Biochemist: What is the target, and where does the antibody sit on it?

Structural biologist: It is the chemotaxis protein CheW from a Deltaproteobacteria bacterium. The modelled site spans its N-terminus, several strands and nearby helices and loops. All structures and binding effects here are computed rather than measured, so they may be mistaken.

Biochemist: The target sequence is: MASPWLRFKIGDSACAIPLHAVVEVTSAGTPRLIPLVPLRVGGILNVRGEPLPVVNGGVVLSDQPSDIHRHVIVLEHEHARIGILVGHVSRIERTMPSTPADDDAAMSCAHVRWVTDGDERLGLVDPEALFQRATELLTEQRPLMGEEPCQSVF

The starting Fv is: VH: QVQLEQSGAEVKKPGSSVKVSCKASGPTSTSYFISWVRQAPGQGLEWMGRIFPAFDYTNYAQKFQGRVTFTADKSTATSYMELRSLKSEDTAVYYCARIRKSYWTVRMEVWGLGTTVTVSS VL: DIVMTQSPLSLPVIPGEPASISCRSSQSLRVDDGNNGLDWYLQKPGQSPQLLIYLASNRASGVPDRFSGSGSGTDFTLTISRVEAEDVGVYYCLQGLFDTPPTFGGGTKLEIK

Predicted structure:
């Protein structure tokens, strides 16, 4: 079977992540503080009695934080779980078009590639790279001011 | 934990249809995949397909494609499996199971008690 | 579809003795993070199946530590270090890769001699 994609929003930006990487989608709550991590970057949610580290989807996937989160997309890698706070998870699509090249290489990076889908930009998420980046944001223990935007302009 | 309550046993004639329900109860009734698995008398387990009720997303095993339909009512946390054009070899216990998903993998963490469907003339 | 082959089909055991069940897949079950998408289920007489082992070697919640799983790729083993009377039933392996239809092994009936 071709791997389907989960469509979601970060602010006004449309994104998609391969469904095989998605452990769970649940409602977002109010995260608790992680020491040395600003709440605009991430926190801890209580999901059915279990702690879940979460990051702001806008921080990890776009050039600015999003303040409105309705859902958490839960990822898992090597037995560790992390949640991505997103605006709204909308639908599952059975296929995504093959993208021959990035339409916006300046906005793309290892964990998200921005392409054109009709009249709007679409962020195609790489789940392993996203997991790695989200983990770094929660464990680097430094002010995240000047954190590079998701761009490949180097 | 979560429990899955299935509808009662059914006796059906060949050519008819059956619709089995699976209601989730307990501390989480949020969206998960639900798998449908059947077991003919004295036989092993056979996967029929799955539904993700939150997004009405379904996968059907090729053997059942065109004969089975999964639906869900999110307001009652109930999933349904309808099998049409019944044959005697469809006599089986039909299970629903809640899927726990990991990276690239699924497992059937919680099972219903099963619904016996008997197809006889 | 990925074919799952279990052996033996029937396994009579004396209580207190070890037991071992084999499961082989027609394709590798290893996924990109190094895990293997292989589960073990037990169906006790008159009951629904229950999960014992997931990702080849992890015990599910509440499963006694006399149950262990091992193997990788295409060859997997369920081991019961000391069989108890309550362990009677049919054991199934399942490949649970998300992007392929899940498929069960044919089952192994564990019986007390």
């Amino acid at each position: 079977m071709a791997s389907p994609w989960l469509r979601f929003k970060i602010g006004d930006s449309a994104c998609a992540i391969p469904l095989h990487a998605v452990v769970e989608v649940t409602s977002a709550g109010t995260p608790r503080l992680i020491p040395l991590v600003p709440l605009r970057v991430g926190g801890i949610l209580n999901v059915r009695g279990e702690p879940l580290p979460v990051v702001n989807g806008g921080v990890v996937l776009s050039d600015q934080p999003s303040d409105i989160h309705r859902h958490v997309i839960v990822l898992e890698h090597e037995h560790a779980r992390i949640g991505i706070l997103v605006g709204h998870v909308s639908r599952i699509e059975r296929t995504m078009p093959s993208t021959p090249a990035d339409d916006d290489a300046a906005m793309s990076c290892a964990h998200v590639r921005w392409v054109t889908d009709g009249d709007e930009r679409l962020g195609l998420v790489d789940p392993e790279a996203l997991f790695q980046r989200a983990t770094e944001l929660l464990t680097e223990q430094r002010p995240l001011m000047g954190e590079e935007p998701c761009q490949s302009v180097f | 934990q979560v429990q899955l309550e299935q509808s009662g046993a059914e006796v059906k004639k060949p050519g008819s249809s059956v619709k089995v329900s699976c209601k989730a109860s307990g501390p989480t009734s949020t969206s998960y995949f639900i798998s449908w698995v059947r077991q003919a008398p004295g036989q092993g387990l056979e996967w029929m397909g799955r539904i993700f009720p939150a997004f009405d997303y379904t996968n059907y095993a090729q053997k059942f494609q065109g004969r089975v339909t999964f639906t869900a009512d999110k307001s009652t946390a109930t999933s349904y499996m309808e099998l049409r054009s019944l044959k005697s070899e469809d006599t089986a216990v039909y299970y629903c199971a809640r899927i726990r998903k990991s990276y690239w993998t699924v497992r059937m963490e919680v099972w219903g008690l099963g619904t016996t469907v008997t197809v006889s003339s | 579809d990925i074919v799952m082959t279990q052996s033996p089909l029937s396994l009579p055991v004396i209580p207190g003795e070890p037991a071992s069940i084999s499961c082989r897949s027609s394709q590798s079950l290893r996924v990109d993070d190094g895990n293997n998408g292989l589960d073990w289920y037990l169906q006790k007489p008159g009951q629904s199946p229950q999960l014992l082992i997931y990702l080849a070697s992890n015990r599910a919640s509440g499963v006694p530590d006399r149950f262990s799983g091992s193997g990788s790729g295409t060859d997997f083993t369920l081991t019961i270090s000391r069989v108890e009377a309550e362990d009677v039933g049919v054991y199934y392996c399942l490949q649970g890769l998300f992007d392929t239809p899940p498929t069960f092994g044919g089952g192994t009936k564990l019986e007390i001699k």

Numbering runs sequentially along each chain. HC and LC mark the antibody's heavy and light chains, and unmarked residues are CheW's.

The first mutant combines HC F33Y and HC F55E. HC F33 grazes L19, while HC F55 lies against L6, V89, S90, R91 and I92. I'm tempted to drop it from the panel. Would I miss a better binder?

Structural biologist: No, drop it; predicted binding declines sharply. No reliable pose emerges, but putting a charge on that largely hydrophobic patch is a plausible cause.

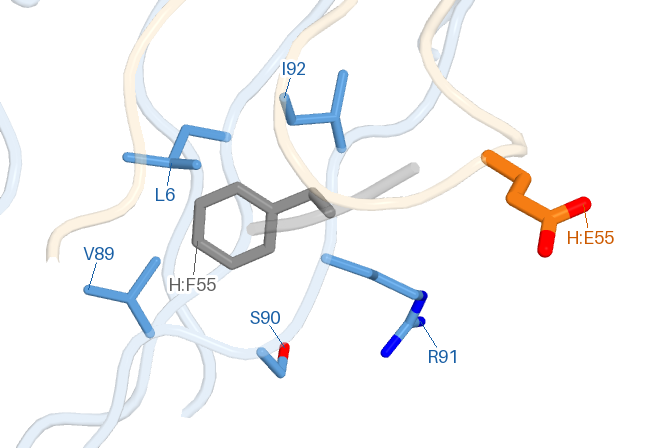
HC F55E overlaid on the earlier pose near L6, V89 and I92, with the old side chain gray, the new one orange and target residues blue. Dashes in these pictures mark polar contacts in a single prediction; some don't hold up in repeat predictions, and the text doesn't count them.

Biochemist: HC A54 has no steady contact, and LC D32 sits near E128. Are HC A54Q and LC D32S likely to reinforce the interaction?

Structural biologist: Yes, likely reinforced, making this the best design so far. LC S32 hydrogen-bonds to E128 and HC Q54 brushes V25. Trading charge repulsion for a hydrogen bond probably helps, though the replacements aren't tested separately.

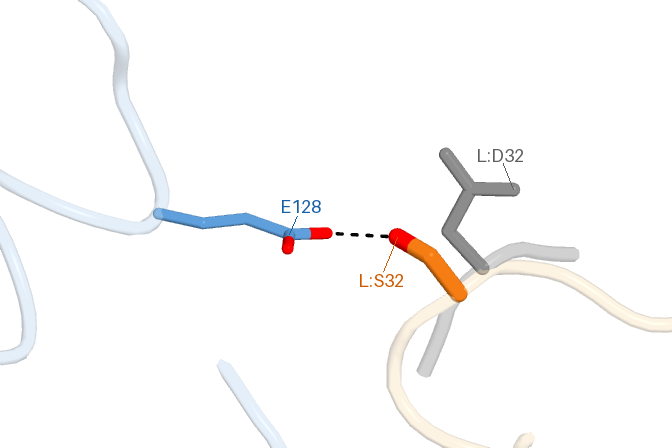
LC D32S beside E128.

Biochemist: Building on that, do HC R50L, HC T58S and LC D33G reduce affinity? HC R50 skims M1, the HC T58 backbone bonds to R94, and LC D33 contacts H77 and E78, bonding to the latter's backbone.

Structural biologist: Yes, predicted affinity falls steeply. HC S58 keeps its bond, but HC L50 loses touch and LC G33 only grazes that loop. Losing the aspartate's hold may contribute.

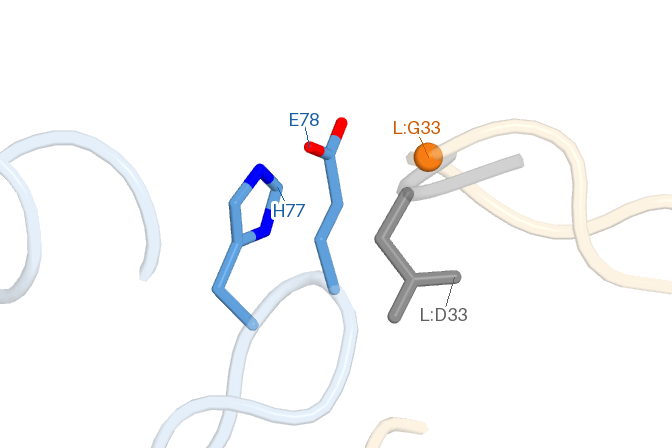
LC D33G with H77 and E78.

Biochemist: Next are HC R50N, at that marginal M1 contact, and LC F98Y, where phenylalanine rests on P4, L19 and H20. Would skipping them cost me a better binder?

Structural biologist: No, modelled binding is far weaker. HC N50 has no steady partner, LC Y98 keeps only H20, and hydrogen bonds from HC K101 to H20 and HC Y103 to E128 disappear. The added hydroxyl may fit poorly, or HC R50 may support the loops.

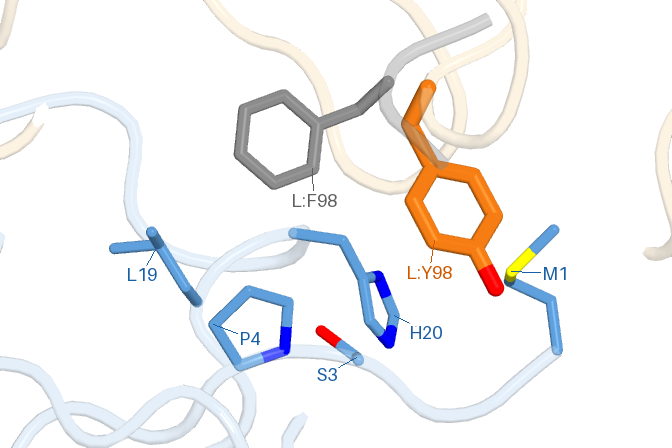
LC F98Y near P4, L19 and H20.

Biochemist: HC Y57 covers P4, I92 and R94, and LC N35 hydrogen-bonds to H79. Should HC Y57E with LC N35F strengthen the interaction?

Structural biologist: No, it is likely badly undermined, with no dependable pose. Glutamate presumably suits proline and isoleucine poorly, and phenylalanine cannot make the asparagine's bond.

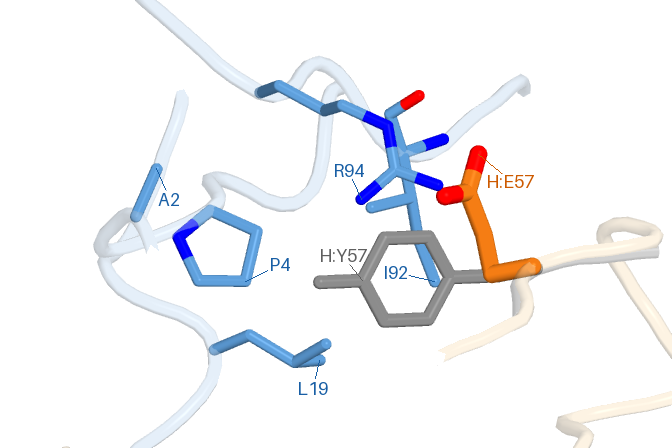
HC Y57E overlaid on the earlier pose near P4, I92 and R94.

Biochemist: Do HC Y57L and LC D33S lower affinity? They replace that same tyrosine and the aspartate against H77 and E78.

Structural biologist: Yes, greatly, in the prediction. HC L57 merely brushes L19 and R94, and LC S33 leaves its loop, just grazing E128. Hydrophobicity alone may not replace a flat ring, though both positions lose contacts.

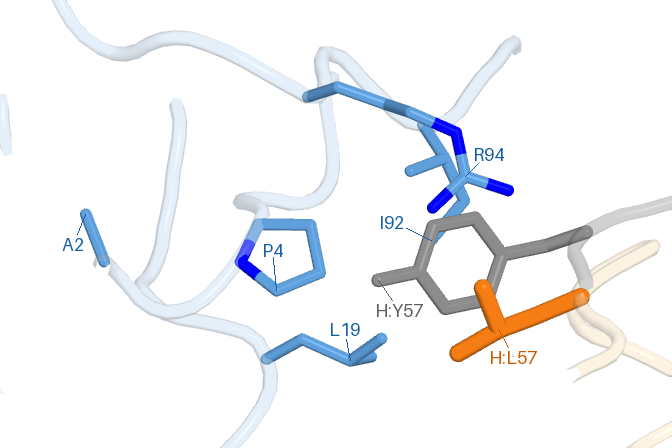
HC Y57L near P4, L19, I92 and R94.

Biochemist: HC F33L alters the faint L19 contact, and LC S32M replaces the serine bonded to E128. If I leave them out, do I miss an improvement?

Structural biologist: No, computed binding drops a long way. HC L33 makes no lasting contact, LC M32 loses the bond, and HC S102 lets go of E76. A small hydrogen-bond donor seems better suited to E128.

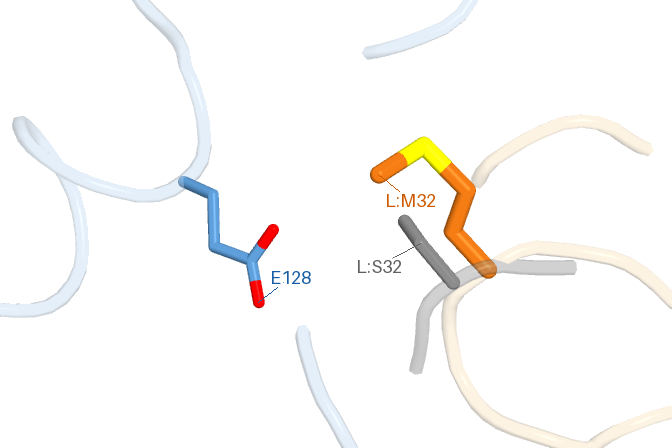
LC S32M beside E128.

Biochemist: LC F98 lies on P4, L19 and H20, and LC D99 on S3. Would LC F98N with LC D99M reinforce binding?

Structural biologist: No, it is likely much weakened. The pose is too uncertain to read, but asparagine probably cannot supply the ring's nonpolar surface.

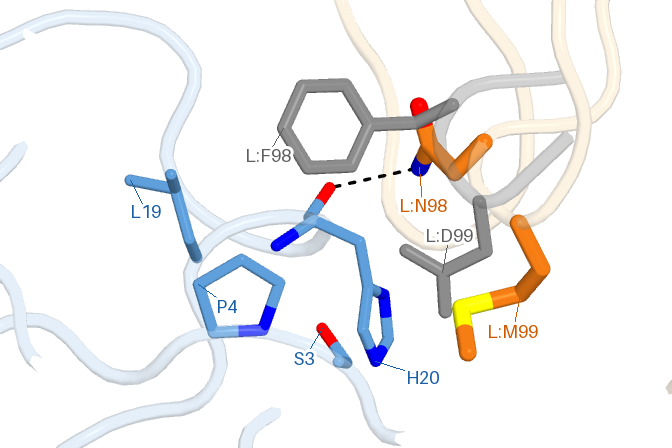
LC F98N and LC D99M with S3, P4, L19 and H20.

Biochemist: HC Y32 now only skims R48, and LC N35 bonds to H79. Do HC Y32H and LC N35R reduce affinity?

Structural biologist: No, they raise predicted affinity, giving a new best design so far. LC R35 forms a salt bridge with E76, lies along E78 and bonds to its backbone. HC H32 has no steady contact, so I suspect the cation meeting this acidic stretch matters more.

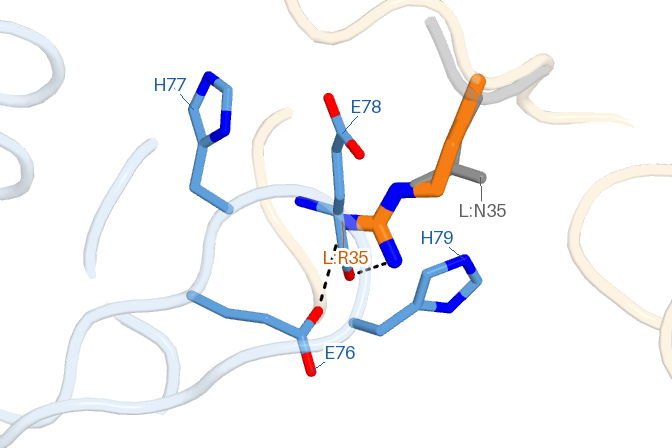
LC N35R with E76, E78 and H79.

Biochemist: On that background, I'm inclined to omit HC Y57D with HC K101Y. HC Y57 covers P4, L19, I92 and R94; HC K101 bonds to the backbone of L19, H20 and V22. Would I overlook a better binder?

Structural biologist: No, predicted binding collapses, and no trustworthy pose remains. Lysine's ammonium group suits a cluster of backbone carbonyls in a way tyrosine probably can't, but losing the HC Y57 ring could also explain it.

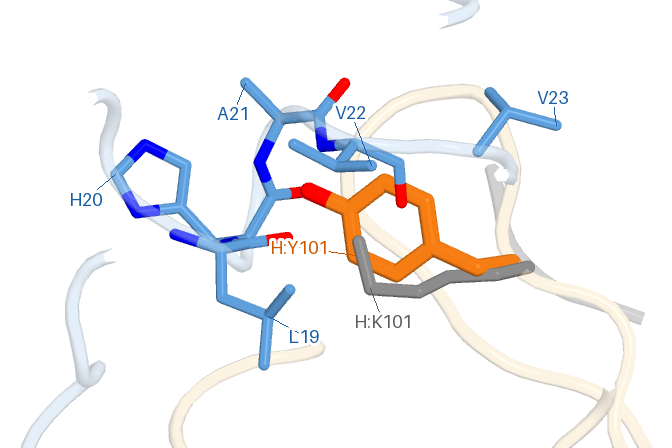
HC K101Y overlaid on the earlier pose near L19, H20 and V22.

Biochemist: HC F52 touches I92, HC W104 packs against and bonds to H20, and LC T100 grazes M1. Are HC F52L, HC W104K and LC T100Q likely to strengthen the interaction?

Structural biologist: Yes, likely strengthened, and this becomes the best design so far. HC K104 keeps the packing and backbone bond with H20, while HC L52 and LC Q100 make only glancing contacts. Elsewhere, LC D99 gains a bond to H20 and HC S31 one to E24. Those may help, but no single replacement can be credited.

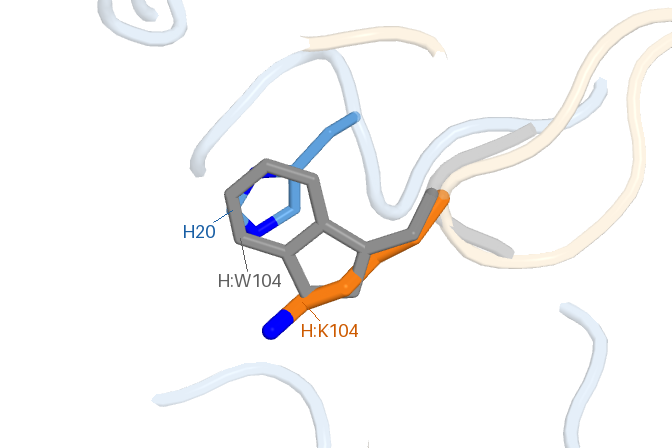
HC W104K against H20.

Biochemist: From there, do HC R50Y, HC Y57G and HC Y103F cut affinity? HC R50 has no steady contact, HC Y57 covers its usual patch, and HC Y103 rests on A21 and E128, bonding to the latter.

Structural biologist: Yes, heavily, as modelled. HC Y50 finds no partner, HC G57 only brushes I92, and HC F103 keeps the packing without the bond. The missing ring and hydroxyl could both matter.

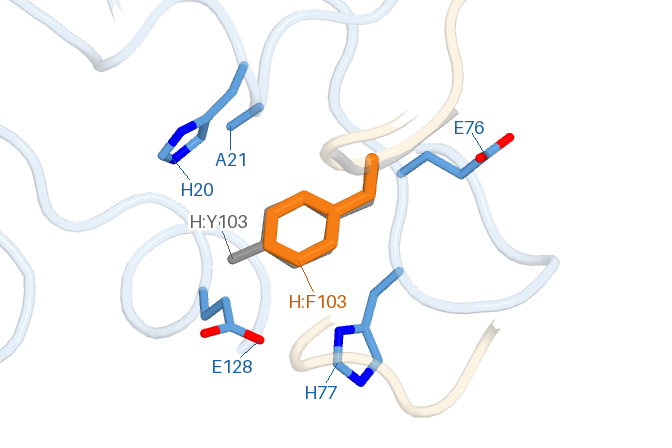
HC Y103F near A21 and E128.

Biochemist: HC Q54 now bonds to the V25 backbone, and the HC T58 backbone to R94. Would discarding HC Q54E with HC T58W lose me a better binder?

Structural biologist: No, it is predicted to bind about the same, so neither is kept. HC E54 loses its bond, while HC W58 retains its own and packs against R94. The effects may cancel.

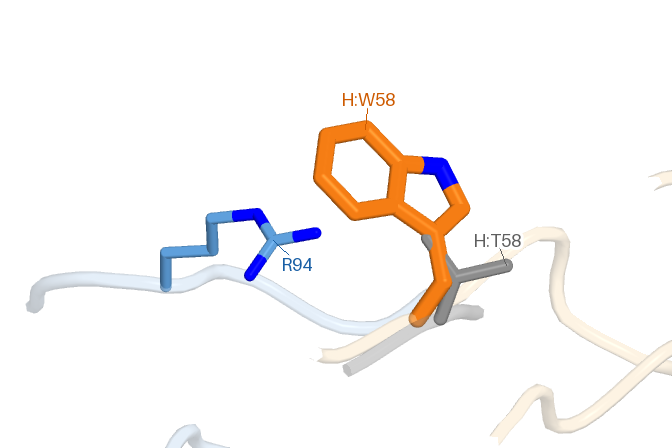
HC T58W beside R94.

Biochemist: HC H32 skims E24 and R48, HC S102 bonds to E76, and LC R35 bridges to E76. Would HC H32R, HC S102G and LC R35K reinforce the interaction?

Structural biologist: No, it is likely left as is. HC R32 sits near the like-charged R48, and HC G102 loses its bond. LC K35 gives up the salt bridge but holds E78 and bonds to H79, which may compensate.

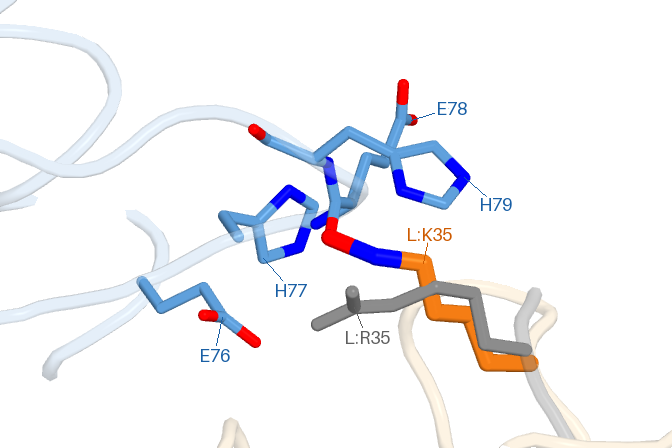
LC R35K with E76, E78 and H79.

Biochemist: Do HC Y57F, HC N59H and LC F98S reduce affinity? HC N59 grazes R94, and both rings touch P4 and L19 among their partners.

Structural biologist: Yes, predicted affinity goes down. HC F57 retains P4, I92 and R94, HC H59 has no steady contact, and LC S98 keeps only H20. Neither former ring position now packs against L19, and I suspect the serine most.

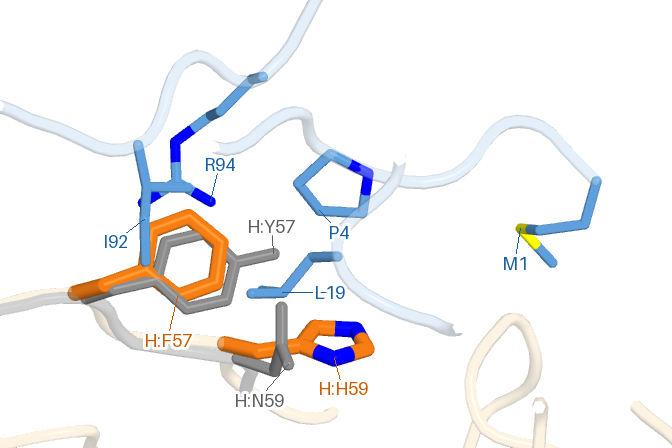
HC Y57F and HC N59H near P4, L19, I92 and R94.

Biochemist: HC S102 bonds to E76, and HC K104 holds H20. I'm tempted to shelve HC S102D with HC K104L. Would I miss a stronger binder?

Structural biologist: No, expected binding is about level. HC D102 gains a salt bridge with R81 but crowds the acidic E76, and both LC bonds to the E78 backbone vanish, perhaps offsetting the gain. HC L104 holds H20 as lysine does.

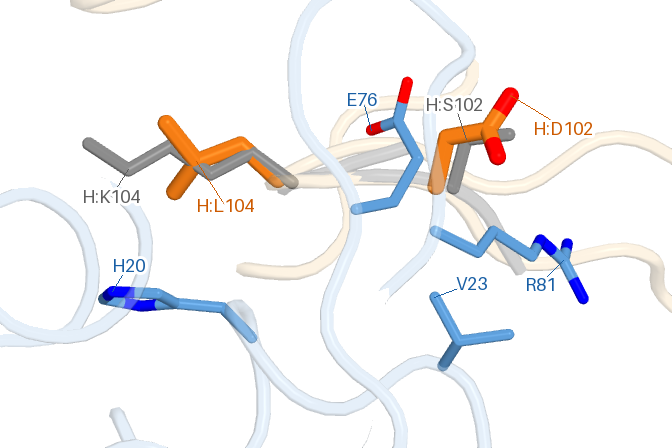
HC S102D and HC K104L with H20, E76 and R81.

Biochemist: HC S31 bonds to E24, HC Y57 covers P4, L19, I92 and R94, and LC P101 has no steady contact. Are HC S31E, HC Y57H and LC P101M likely to reinforce binding?

Structural biologist: No, likely unchanged. HC E31 bridges to R48 and bonds to T26, but approaches the like-charged E24. HC H57 still packs on P4 and I92, suggesting another flat ring can serve. LC M101 finds no partner.

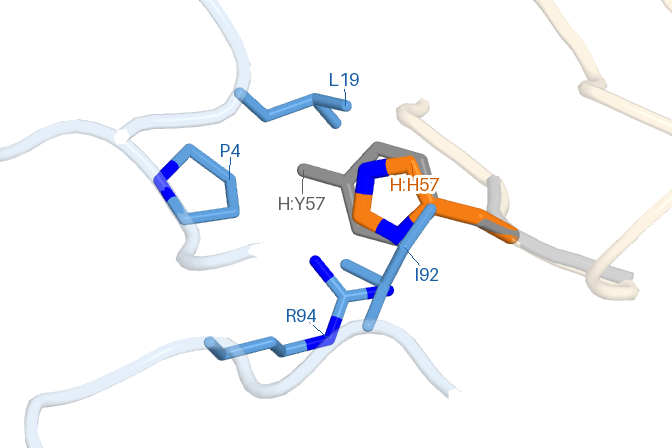
HC Y57H near P4, L19, I92 and R94.

Biochemist: Which design comes out best overall?

Structural biologist: The one carrying HC Y32H, HC F52L, HC A54Q, HC W104K, LC D32S, LC N35R and LC T100Q. It is predicted to bind far better than the start, with a confidently modelled interface.

Its sequence is: VH: QVQLEQSGAEVKKPGSSVKVSCKASGPTSTSHFISWVRQAPGQGLEWMGRILPQFDYTNYAQKFQGRVTFTADKSTATSYMELRSLKSEDTAVYYCARIRKSYKTVRMEVWGLGTTVTVSS VL: DIVMTQSPLSLPVIPGEPASISCRSSQSLRVSDGRNGLDWYLQKPGQSPQLLIYLASNRASGVPDRFSGSGSGTDFTLTISRVEAEDVGVYYCLQGLFDQPPTFGGGTKLEIK

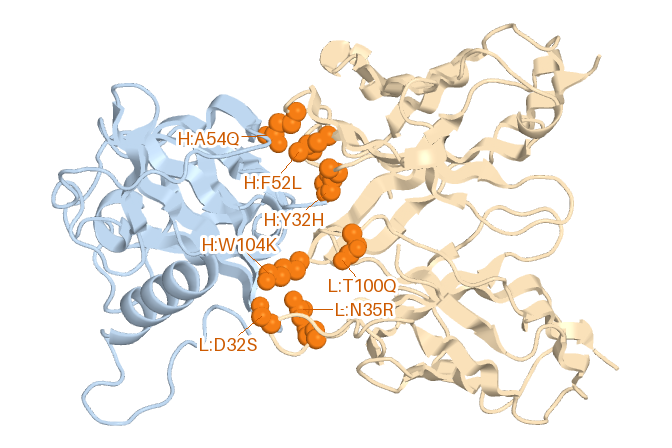
The final complex, with CheW pale blue, the antibody pale orange and the side chains that differ from the start as orange spheres.

Biochemist: So what does this target want from a binder?

Structural biologist: The predictions favor aromatic rings on its hydrophobic surface: HC F55 against L6, V89 and I92, HC Y57 or histidine against P4 and I92, and LC F98 against P4 and L19. They favor HC K101 at the backbone of L19, H20 and V22, hydroxyls from HC Y103 and LC S32 at E128, and LC D33 plus arginine or lysine at LC 35 near E78. HC 58 and HC 104 bond through their backbones and seem to accept varied side chains.

They disfavor stripping those rings or replacing them with acids, and putting an acid or methionine at LC 32. Every mutant altering HC F33 or HC R50 also fares badly, which their scant contacts don't explain. Since replacements always come in groups, each of these preferences is an inference.